Researcher: The target is the TfoX N-terminal domain-containing protein from bacteria, with this sequence: MTSDERYAELVKAYLIQPGVSQEGRGFGASSLRVGGRIFAMLSSSGQFVVKLPGRRVKELIASGDGDRFDPRGGRPLKEWLALRDSSSQDWDALTREALEFVRSNSS

The starting minibinder is: PFSLEREFRAFLREARRELRRRRRERRRRGLPARGMTEDEIDEFFVELDLLYGPLARRAGVTRAEFERTFRRALAAFLAA

In silico complex, binder last:
């Protein structure tokens, strides 16, 4: 199963959750959002990216499952994990963590 | 007709509108409202990455050309 196919299945599962949408600015409407904030997406390079607490990102780096997402080039983001293609992490489990994290940080 | 610069102006205009909305909400709650938070800066660049694929494909440009055009649009946007 490709990353696109896995992500499409996640989208189907999460769009039914309260407050979850795929609405975005302009052409960037592929991300999953809650309260207007992104919690999961596929990056422009096709990597699965989730917003997680810095502690969880560090754990997933240490286990070899990912790296900090670096859309700025040279300034990796502390709370955004880009999952490696070789990772065995459950995308659904990571997405649930991300949804909870972003929901709890909404004011 | 399609223009990469026009798409960046629309993105920047909408981002500013949203940041202003968030600042008004913070003020109503008596919270600090100046500038962009670190989290908002990070999300801004995450959102820009989401635009790369669709817009670069439509414009027929490389990543480097996309980024140069964005910097030019941002500079023009801030100067206006």
């Amino acid at each position: 199963m490709t990353s696109d196919e896995r992500y499409a299945e996640l989208v189907k599962a999460y769009l039914i959750q309260p407050g979850v949408s795929q609405e975005g600015r302009g052409f960037g409407a592929s991300s999953l959002r809650v309260g207007g904030r992104i919690f999961a997406m596929l990056s422009s390079s096709g990597q699965f990216v989730v917003k997680l607490p810095g502690r969880r990102v560090k754990e997933l780096i240490a286990s070899g499952d990912g790296d900090r997402f670096d859309p700025r080039g040279g300034r990796p983001l502390k709370e955004w994990l880009a999952l490696r293609d070789s990772s065995s992490q459950d995308w659904d489990a990571l997405t649930r963590e991300a949804l909870e994290f972003v929901r709890s940080n909404s004011s | 007709p399609f223009s990469l610069e026009r798409e960046f102006r629309a993105f920047l205009r909408e981002a500013r509108r949203e940041l202003r909305r968030r600042r008004r909400e913070r003020r109503r709650r008596g919270l600090p409202a100046r500038g962009m938070t670190e989290d908002e800066i990070d999300e801004f660049f995450v959102e820009l990455d989401l635009l790369y694929g669709p817009l670069a494909r439509r414009a027929g440009v490389t990543r480097a050309e996309f980024e140069r055009t964005f910097r030019r649009a941002l500079a023009a946007f801030l100067a206006a």

Modeller: All the structures and binding effects here are computed predictions, not laboratory measurements.

Researcher: Is the R22Q/I41Y/L51E variant a weaker or stronger partner for the target?

Modeller: Weaker, the predictions say. In the binder's first helix, Gln22 gives up arginine's contact with the target's Arg37. In its second, Tyr41 newly reaches target Arg72, while Glu51, like leucine before it, only grazes the target loop around Phe27. Binder Asp49 also loses its hydrogen bonds to target Ser44, which may outweigh the gains. The starting design remains the running best.

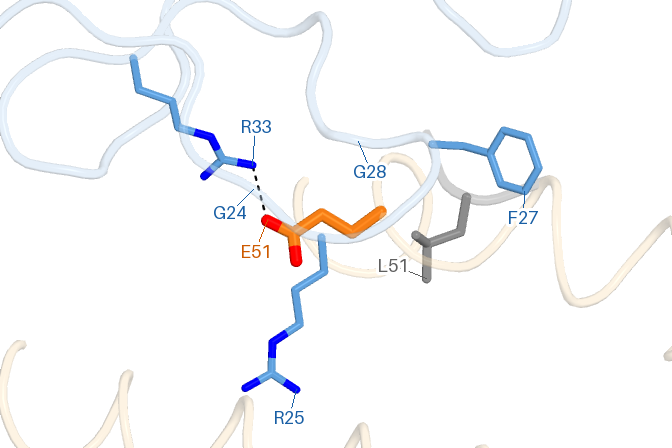
L51E near target Arg25, Phe27 and Arg33, with the old side chain gray, the new one orange and the target's residues blue. Each close-up shows one of several predicted models, with close polar atoms joined by dashes; the discussion ignores those that don't recur across predictions.

Researcher: Is R29M/E43P/R63I a gain-of-affinity combination?

Modeller: No, predicted affinity falls sharply, and no reliable bound arrangement emerges. Binder Arg29 hardly reached the target, but Glu43 formed a salt bridge with target Arg37, and Arg63, in the third helix, hydrogen-bonded to target Ser44. Proline could also distort the second helix, though these effects cannot be separated.

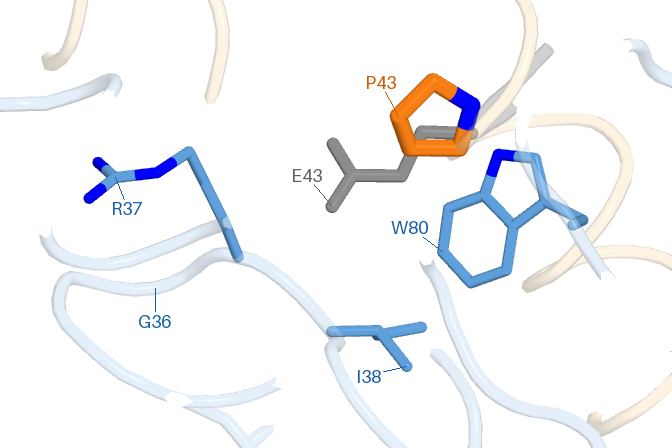
E43P beside target Arg37, Ile38 and Trp80.

Researcher: Does E18Q/R29G/R63I weaken the interaction?

Modeller: Yes, the modelled interaction is much weaker. Binder Gln18 settles against target Arg25, which glutamate only brushed, but Gly29 makes no lasting contact and Ile63 cannot keep the hydrogen bond to target Ser44. That bond may matter, although glycine could also loosen the first helix.

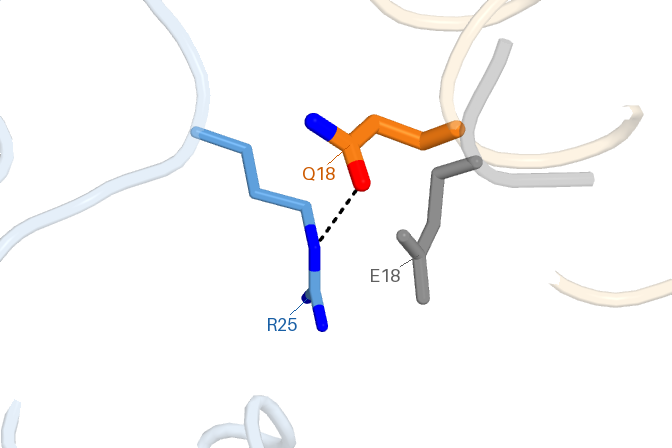
E18Q with target Arg25.

Researcher: Characterise the binding outcome of F45Q/L55F.

Modeller: Predicted binding is about unchanged, so neither replacement is kept. Binder position 45 trades ring packing against target Arg72 for a hydrogen bond to it, and Phe55 lies against target Phe27 as leucine did. Both keep their partners, which may explain the tolerance.

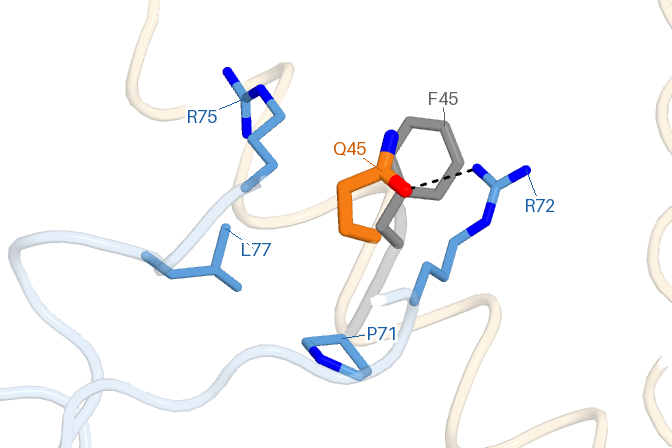
F45Q among target Pro71, Arg72, Arg75 and Leu77.

Researcher: Does R22Y/L51V make a weaker or stronger partner?

Modeller: A much weaker one, by prediction. Binder Tyr22 loses the contact with target Arg37. Val51 now rests on target Phe27, as does binder Phe11, but binder Pro54 and Leu55 come off that ring. Packing there is rearranged, and the branched valine may also suit a helix less well than leucine.

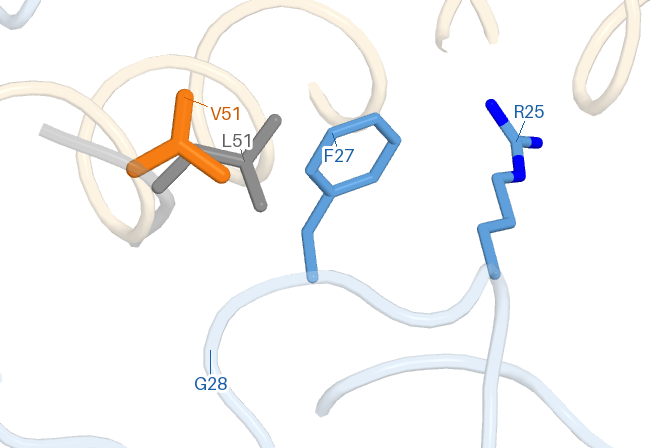
L51V beside target Arg25, Phe27 and Gly28.

Researcher: Does D42L/L51M bring a gain in affinity?

Modeller: No, it reduces computed affinity. The binder sits differently, with position 42 moving from target Leu77 to Trp80 and Met51 making no stable contact. With the whole arrangement shifted, the loss is hard to assign to either replacement.

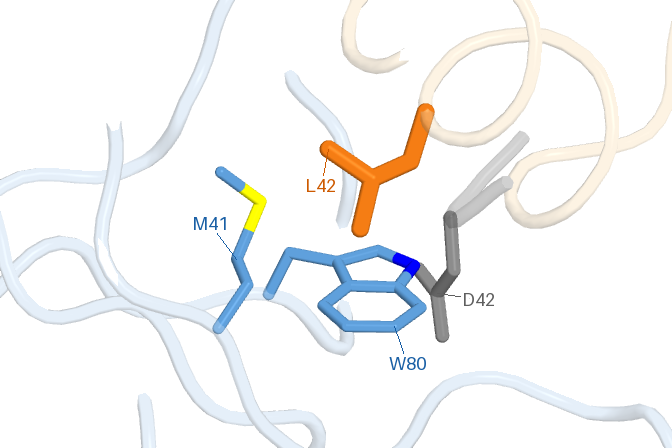
D42L with target Met41 and Trp80, the old binder laid onto the new pose.

Researcher: Does L51Q alone weaken the interaction?

Modeller: Yes, it is predicted to. Binder Leu51 only skims the target's Phe27 loop, and glutamine holds nothing there. Despite new hydrogen bonds to the target backbone elsewhere, binder Asp49 and Tyr52 stop packing against target Ser44. I infer that leucine helps seat the second helix, which fits the poor showing of the glutamate, valine and methionine variants too.

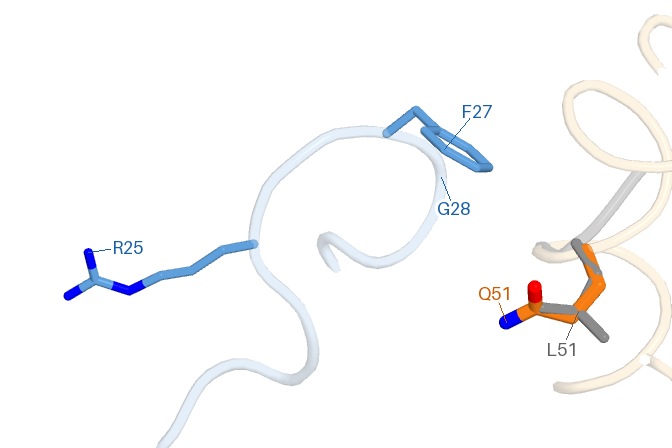
L51Q near target Arg25, Phe27 and Gly28.

Researcher: How would you characterise A15W/P32R/E40D?

Modeller: Improved binding is predicted, and this becomes the running best. Neither Trp15 in the binder's first helix nor Arg32 in the following loop holds on to the target, and Asp40 only just reaches target Arg37. Binder Glu67 gains a salt bridge with target Arg72, while binder Glu14 stops packing against target Arg25. These contacts do not really explain the gain.

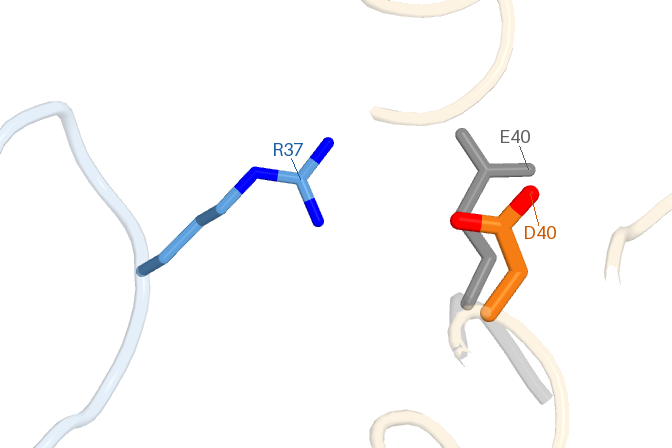
E40D near target Arg37.

Researcher: With P54Y added, is the binder a weaker or stronger partner?

Modeller: Stronger, it appears from the predictions, so Tyr54 is carried forward. In the running best, binder Pro54 has no lasting contact, whereas tyrosine lies against target Phe27. The aromatic contact, and perhaps a more regular helix without proline, seem to outweigh lost salt bridges to target Arg72 and Arg75.

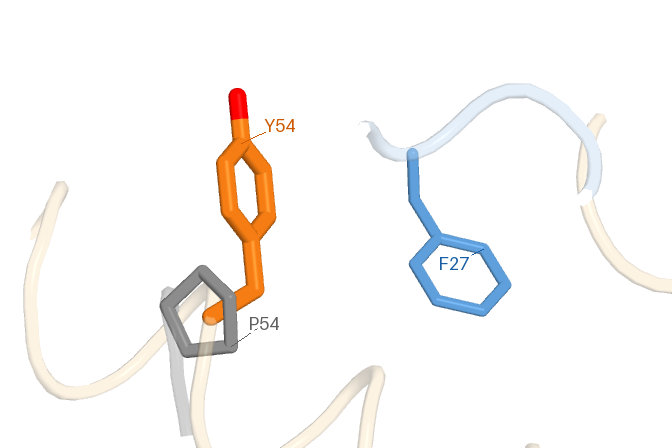
P54Y with target Phe27.

Researcher: Is R22Y/R26Q/D49E a gain-of-affinity combination?

Modeller: No, expected affinity drops steeply. Binder Tyr22 and Gln26 remove positive charges near target Arg37, which looks helpful on paper. However, binder Asp49 hydrogen-bonded to both the side chain and backbone of target Ser44. The longer glutamate loses the backbone bond and shifts from target Phe69 to Pro71. Aspartate's short reach may be important, though it is not tested alone.

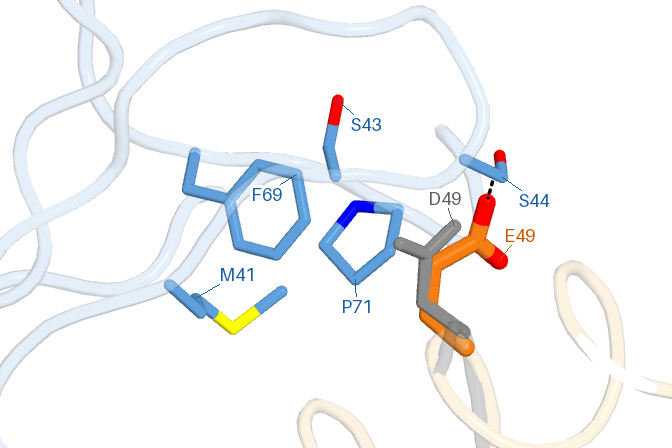
D49E among target Ser44, Phe69 and Pro71.

Researcher: Does D42L/Y52F weaken the interaction?

Modeller: Yes, greatly, in the predictions. Binder Leu42 still meets target Leu77 and Phe52 still meets target Ser44, but binder Glu43 loses its hydrogen bond to the backbone of target Ile38. Removing an acid near the target's basic residues may hurt, as may losing the tyrosine hydroxyl, but the contacts leave the size of the drop unexplained.

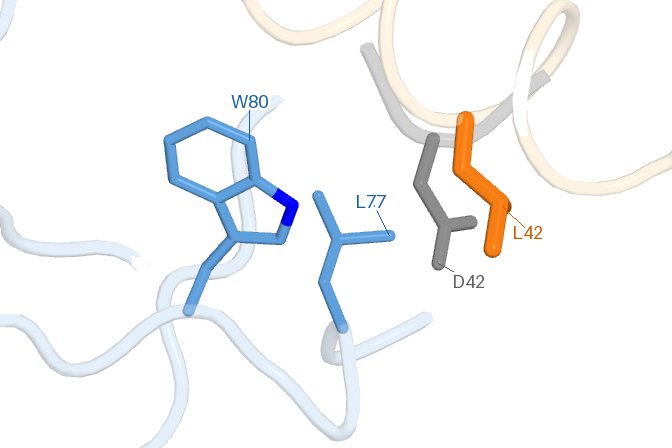
D42L beside target Leu77 and Trp80.

Researcher: Characterise the outcome of F45W.

Modeller: Computed binding is essentially unchanged, and Phe45 stays in the binder. The larger ring keeps the contact with target Arg72 and extends to target Pro71, so covering more of this loop seems to offer little.

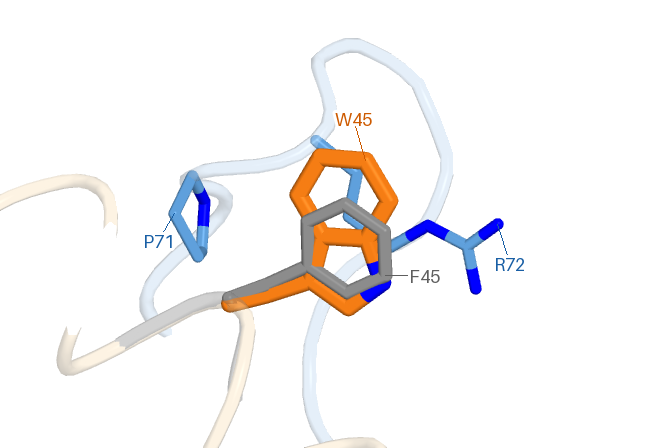
F45W with target Pro71 and Arg72.

Researcher: Is the E43F/L50F variant a weaker or stronger partner?

Modeller: Far weaker, as modelled. Binder Phe43 touches target Arg37, Ile38, Lys51 and Trp80, but forfeits glutamate's salt bridge to Arg37 and hydrogen bond to the Ile38 backbone. Binder Phe50 keeps leucine's contacts with target Phe27 and Met41 and spreads to Ser30 and Ser31. Broader packing apparently cannot replace the polar bonds, or the rings may crowd the interface.

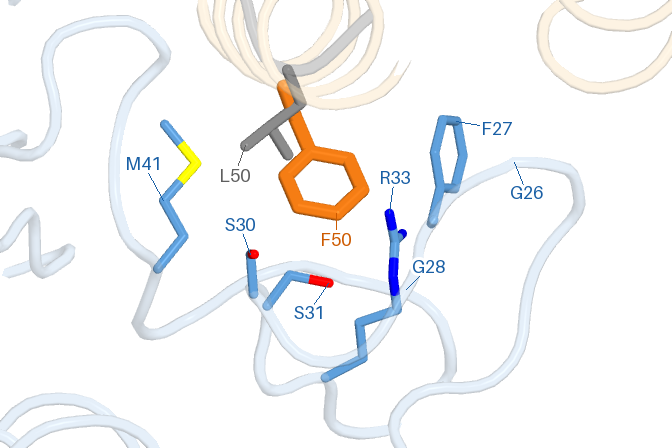
L50F among target Phe27, Ser30, Ser31 and Met41.

Researcher: Is F8L/E47R a gain-of-affinity pair?

Modeller: Yes, predicted affinity improves, giving a new running best. Binder position 8 stays off the target. In the second helix, position 47 surrenders salt bridges to target Arg25 and Arg33, and its arginine hydrogen-bonds to the backbone of target Gly36, despite Arg33's like charge nearby. Binder Glu43 trades its bridge to target Arg37 for packing against Ile38 and Trp80, and binder Asp42 pairs with target Arg75. The overall fit may be better, but neither replacement can take sole credit.

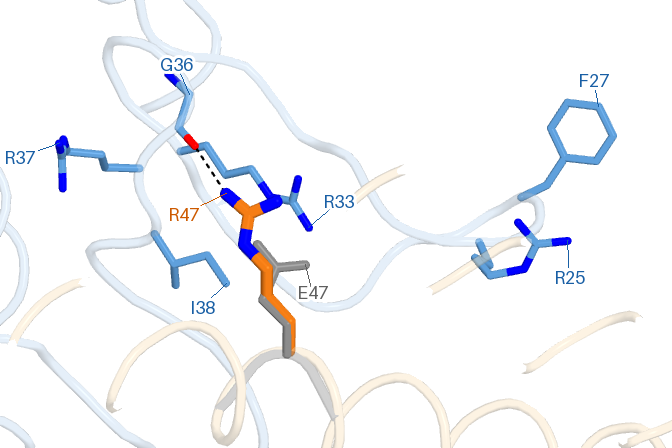
E47R among target Arg25, Arg33, Gly36 and Ile38.

Researcher: Does R22Y/D42T/D49I weaken the interaction?

Modeller: Yes, severely by prediction, with no trustworthy placement of the binder. Threonine cannot form binder Asp42's salt bridge to target Arg75, and isoleucine cannot supply Asp49's hydrogen bonds to target Ser44. Binder Arg22, which leaned on target Arg37, is gone too, so the cause may be shared.

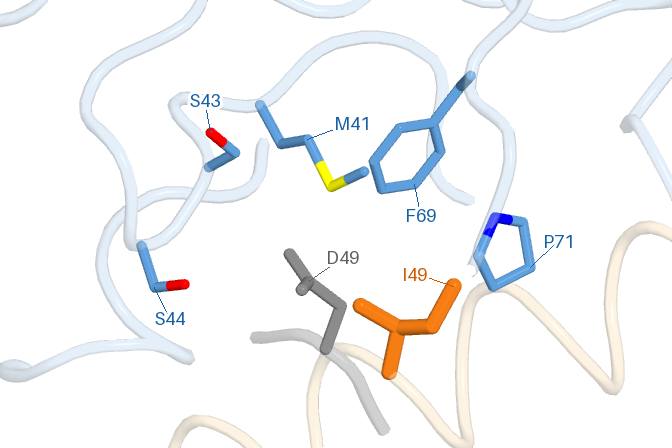
D49I near target Met41, Ser44, Phe69 and Pro71.

Researcher: What is the binding outcome of E67D?

Modeller: Much the same predicted binding, and the running best stands. Glu67, in the binder's third helix, only brushes target Arg72, and the shorter aspartate falls away from it. There is probably little to lose here.

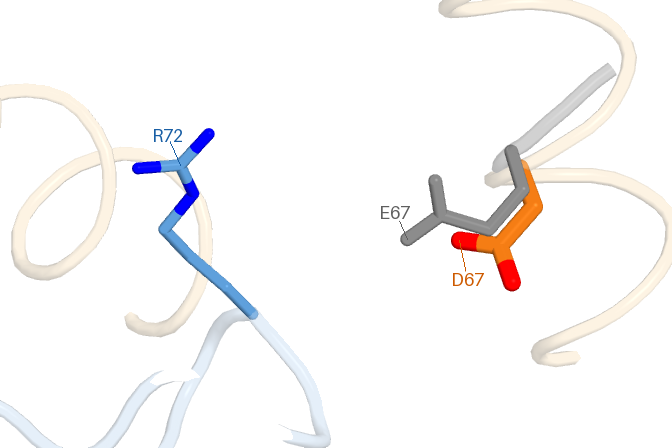
E67D near target Arg72.

Researcher: Does V46A make a weaker or stronger partner?

Modeller: Apparently neither, in the predictions, so it is not adopted. Binder Val46 sits against target Met41, Phe69 and Trp80, and alanine reaches only Trp80. That patch looks important, yet a small nonpolar side chain seems enough, perhaps helped by alanine's liking for helices.

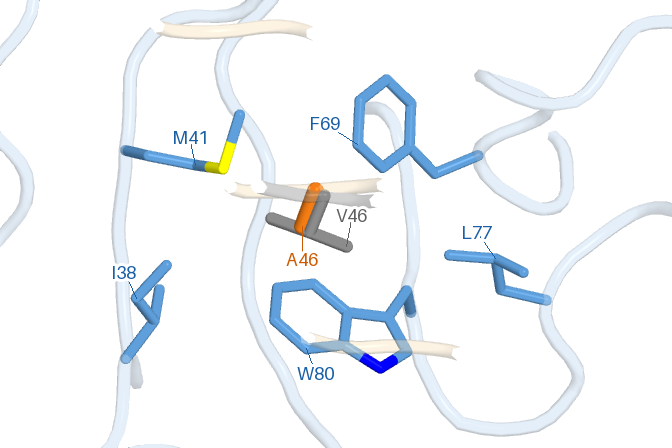
V46A facing target Met41, Phe69 and Trp80.

Researcher: Is E43K a gain-of-affinity replacement?

Modeller: No, computed affinity falls a long way. Binder Glu43 hydrogen-bonds to the backbone of target Ile38 and nestles against Ile38 and Trp80. Lysine loses all this, merely grazing target Lys51, and binder Asp42's bridge to target Arg75 also goes. This site probably needs a hydrogen-bond acceptor, ideally acidic, which proline and phenylalanine side chains also lack.

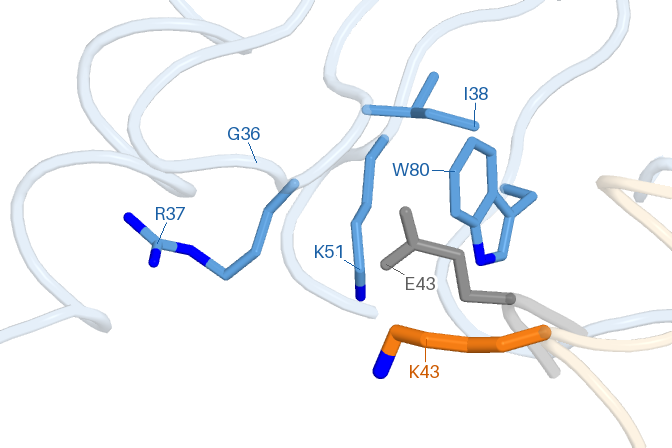
E43K among target Arg37, Ile38, Lys51 and Trp80.

Researcher: Does E14D/F45D/G53R weaken the interaction?

Modeller: No, the modelled interaction is essentially unaffected, and these are not kept. Binder Asp14 preserves the salt bridge to target Arg25, and Asp45 stays against target Arg72 while pairing with Arg75. Where binder Gly53 scarcely met target Ser44, arginine forms a salt bridge with target Asp4 and hydrogen bonds to Ser30 and the Ser43 backbone. Binder Glu43 slips off target Trp80, but it is unclear why the additions bring no net gain.

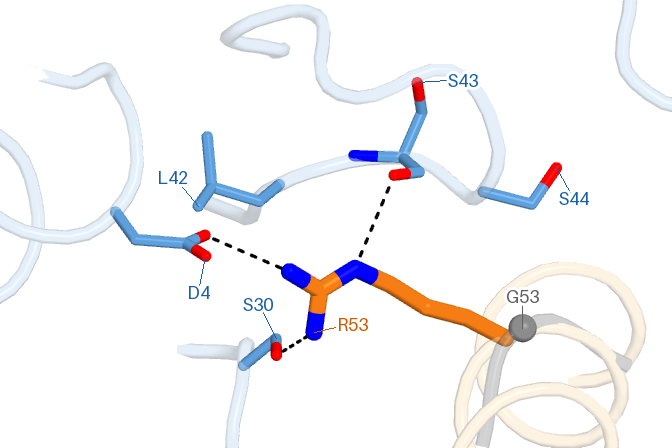
G53R among target Asp4, Ser30, Ser43 and Ser44.

Researcher: Which design is best overall?

Modeller: The one carrying F8L/A15W/P32R/E40D/E47R/P54Y, predicted to bind far better than the start, with a confidently modelled interface: PFSLERELRAFLREWRRELRRRRRERRRRGLRARGMTEDDIDEFFVRLDLLYGYLARRAGVTRAEFERTFRRALAAFLAA

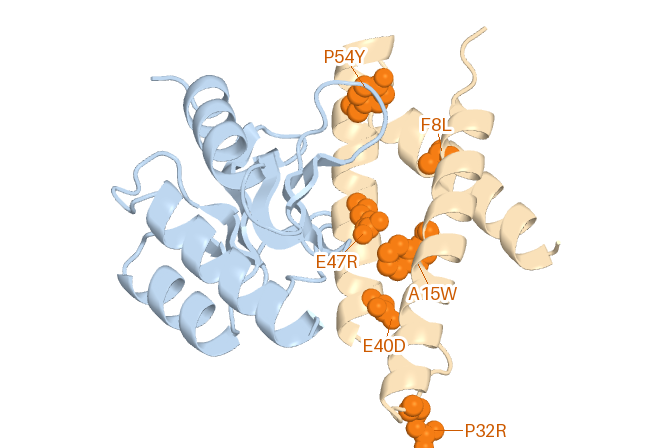
The final complex, with the target pale blue, the binder pale orange and side chains that differ from the start as orange spheres.

Researcher: What does this target want from a binder?

Modeller: The predictions favor a second helix that presents well-placed acids to a largely basic surface. Binder Glu43 has the clearest support, bonding to the backbone of target Ile38. Asp49 against target Ser44 and Asp42 near target Arg75 also look worth keeping, though they change only in combinations. Binder Asp39 pairs with target Arg37 and Lys51, and Glu7 and Glu14 with target Arg25, but removing those charges is untested.

Among the other binder positions, the predictions favor tyrosine at 54 by the target's Gly26 and Phe27 loop, leucine at 51, and modest nonpolar side chains at 46 and 50 near target Met41. Arg47, introduced with Leu8, shows that a positive charge can fit where it finds a backbone partner. Position 45 accepts aromatic, polar or acidic side chains.

They argue against lysine at binder position 43 and against swapping Leu51, and less directly against stripping the acids at 42 and 49, lengthening Asp49, or replacing Arg22 or Arg63. Extra contacts alone are a poor guide to predicted affinity here.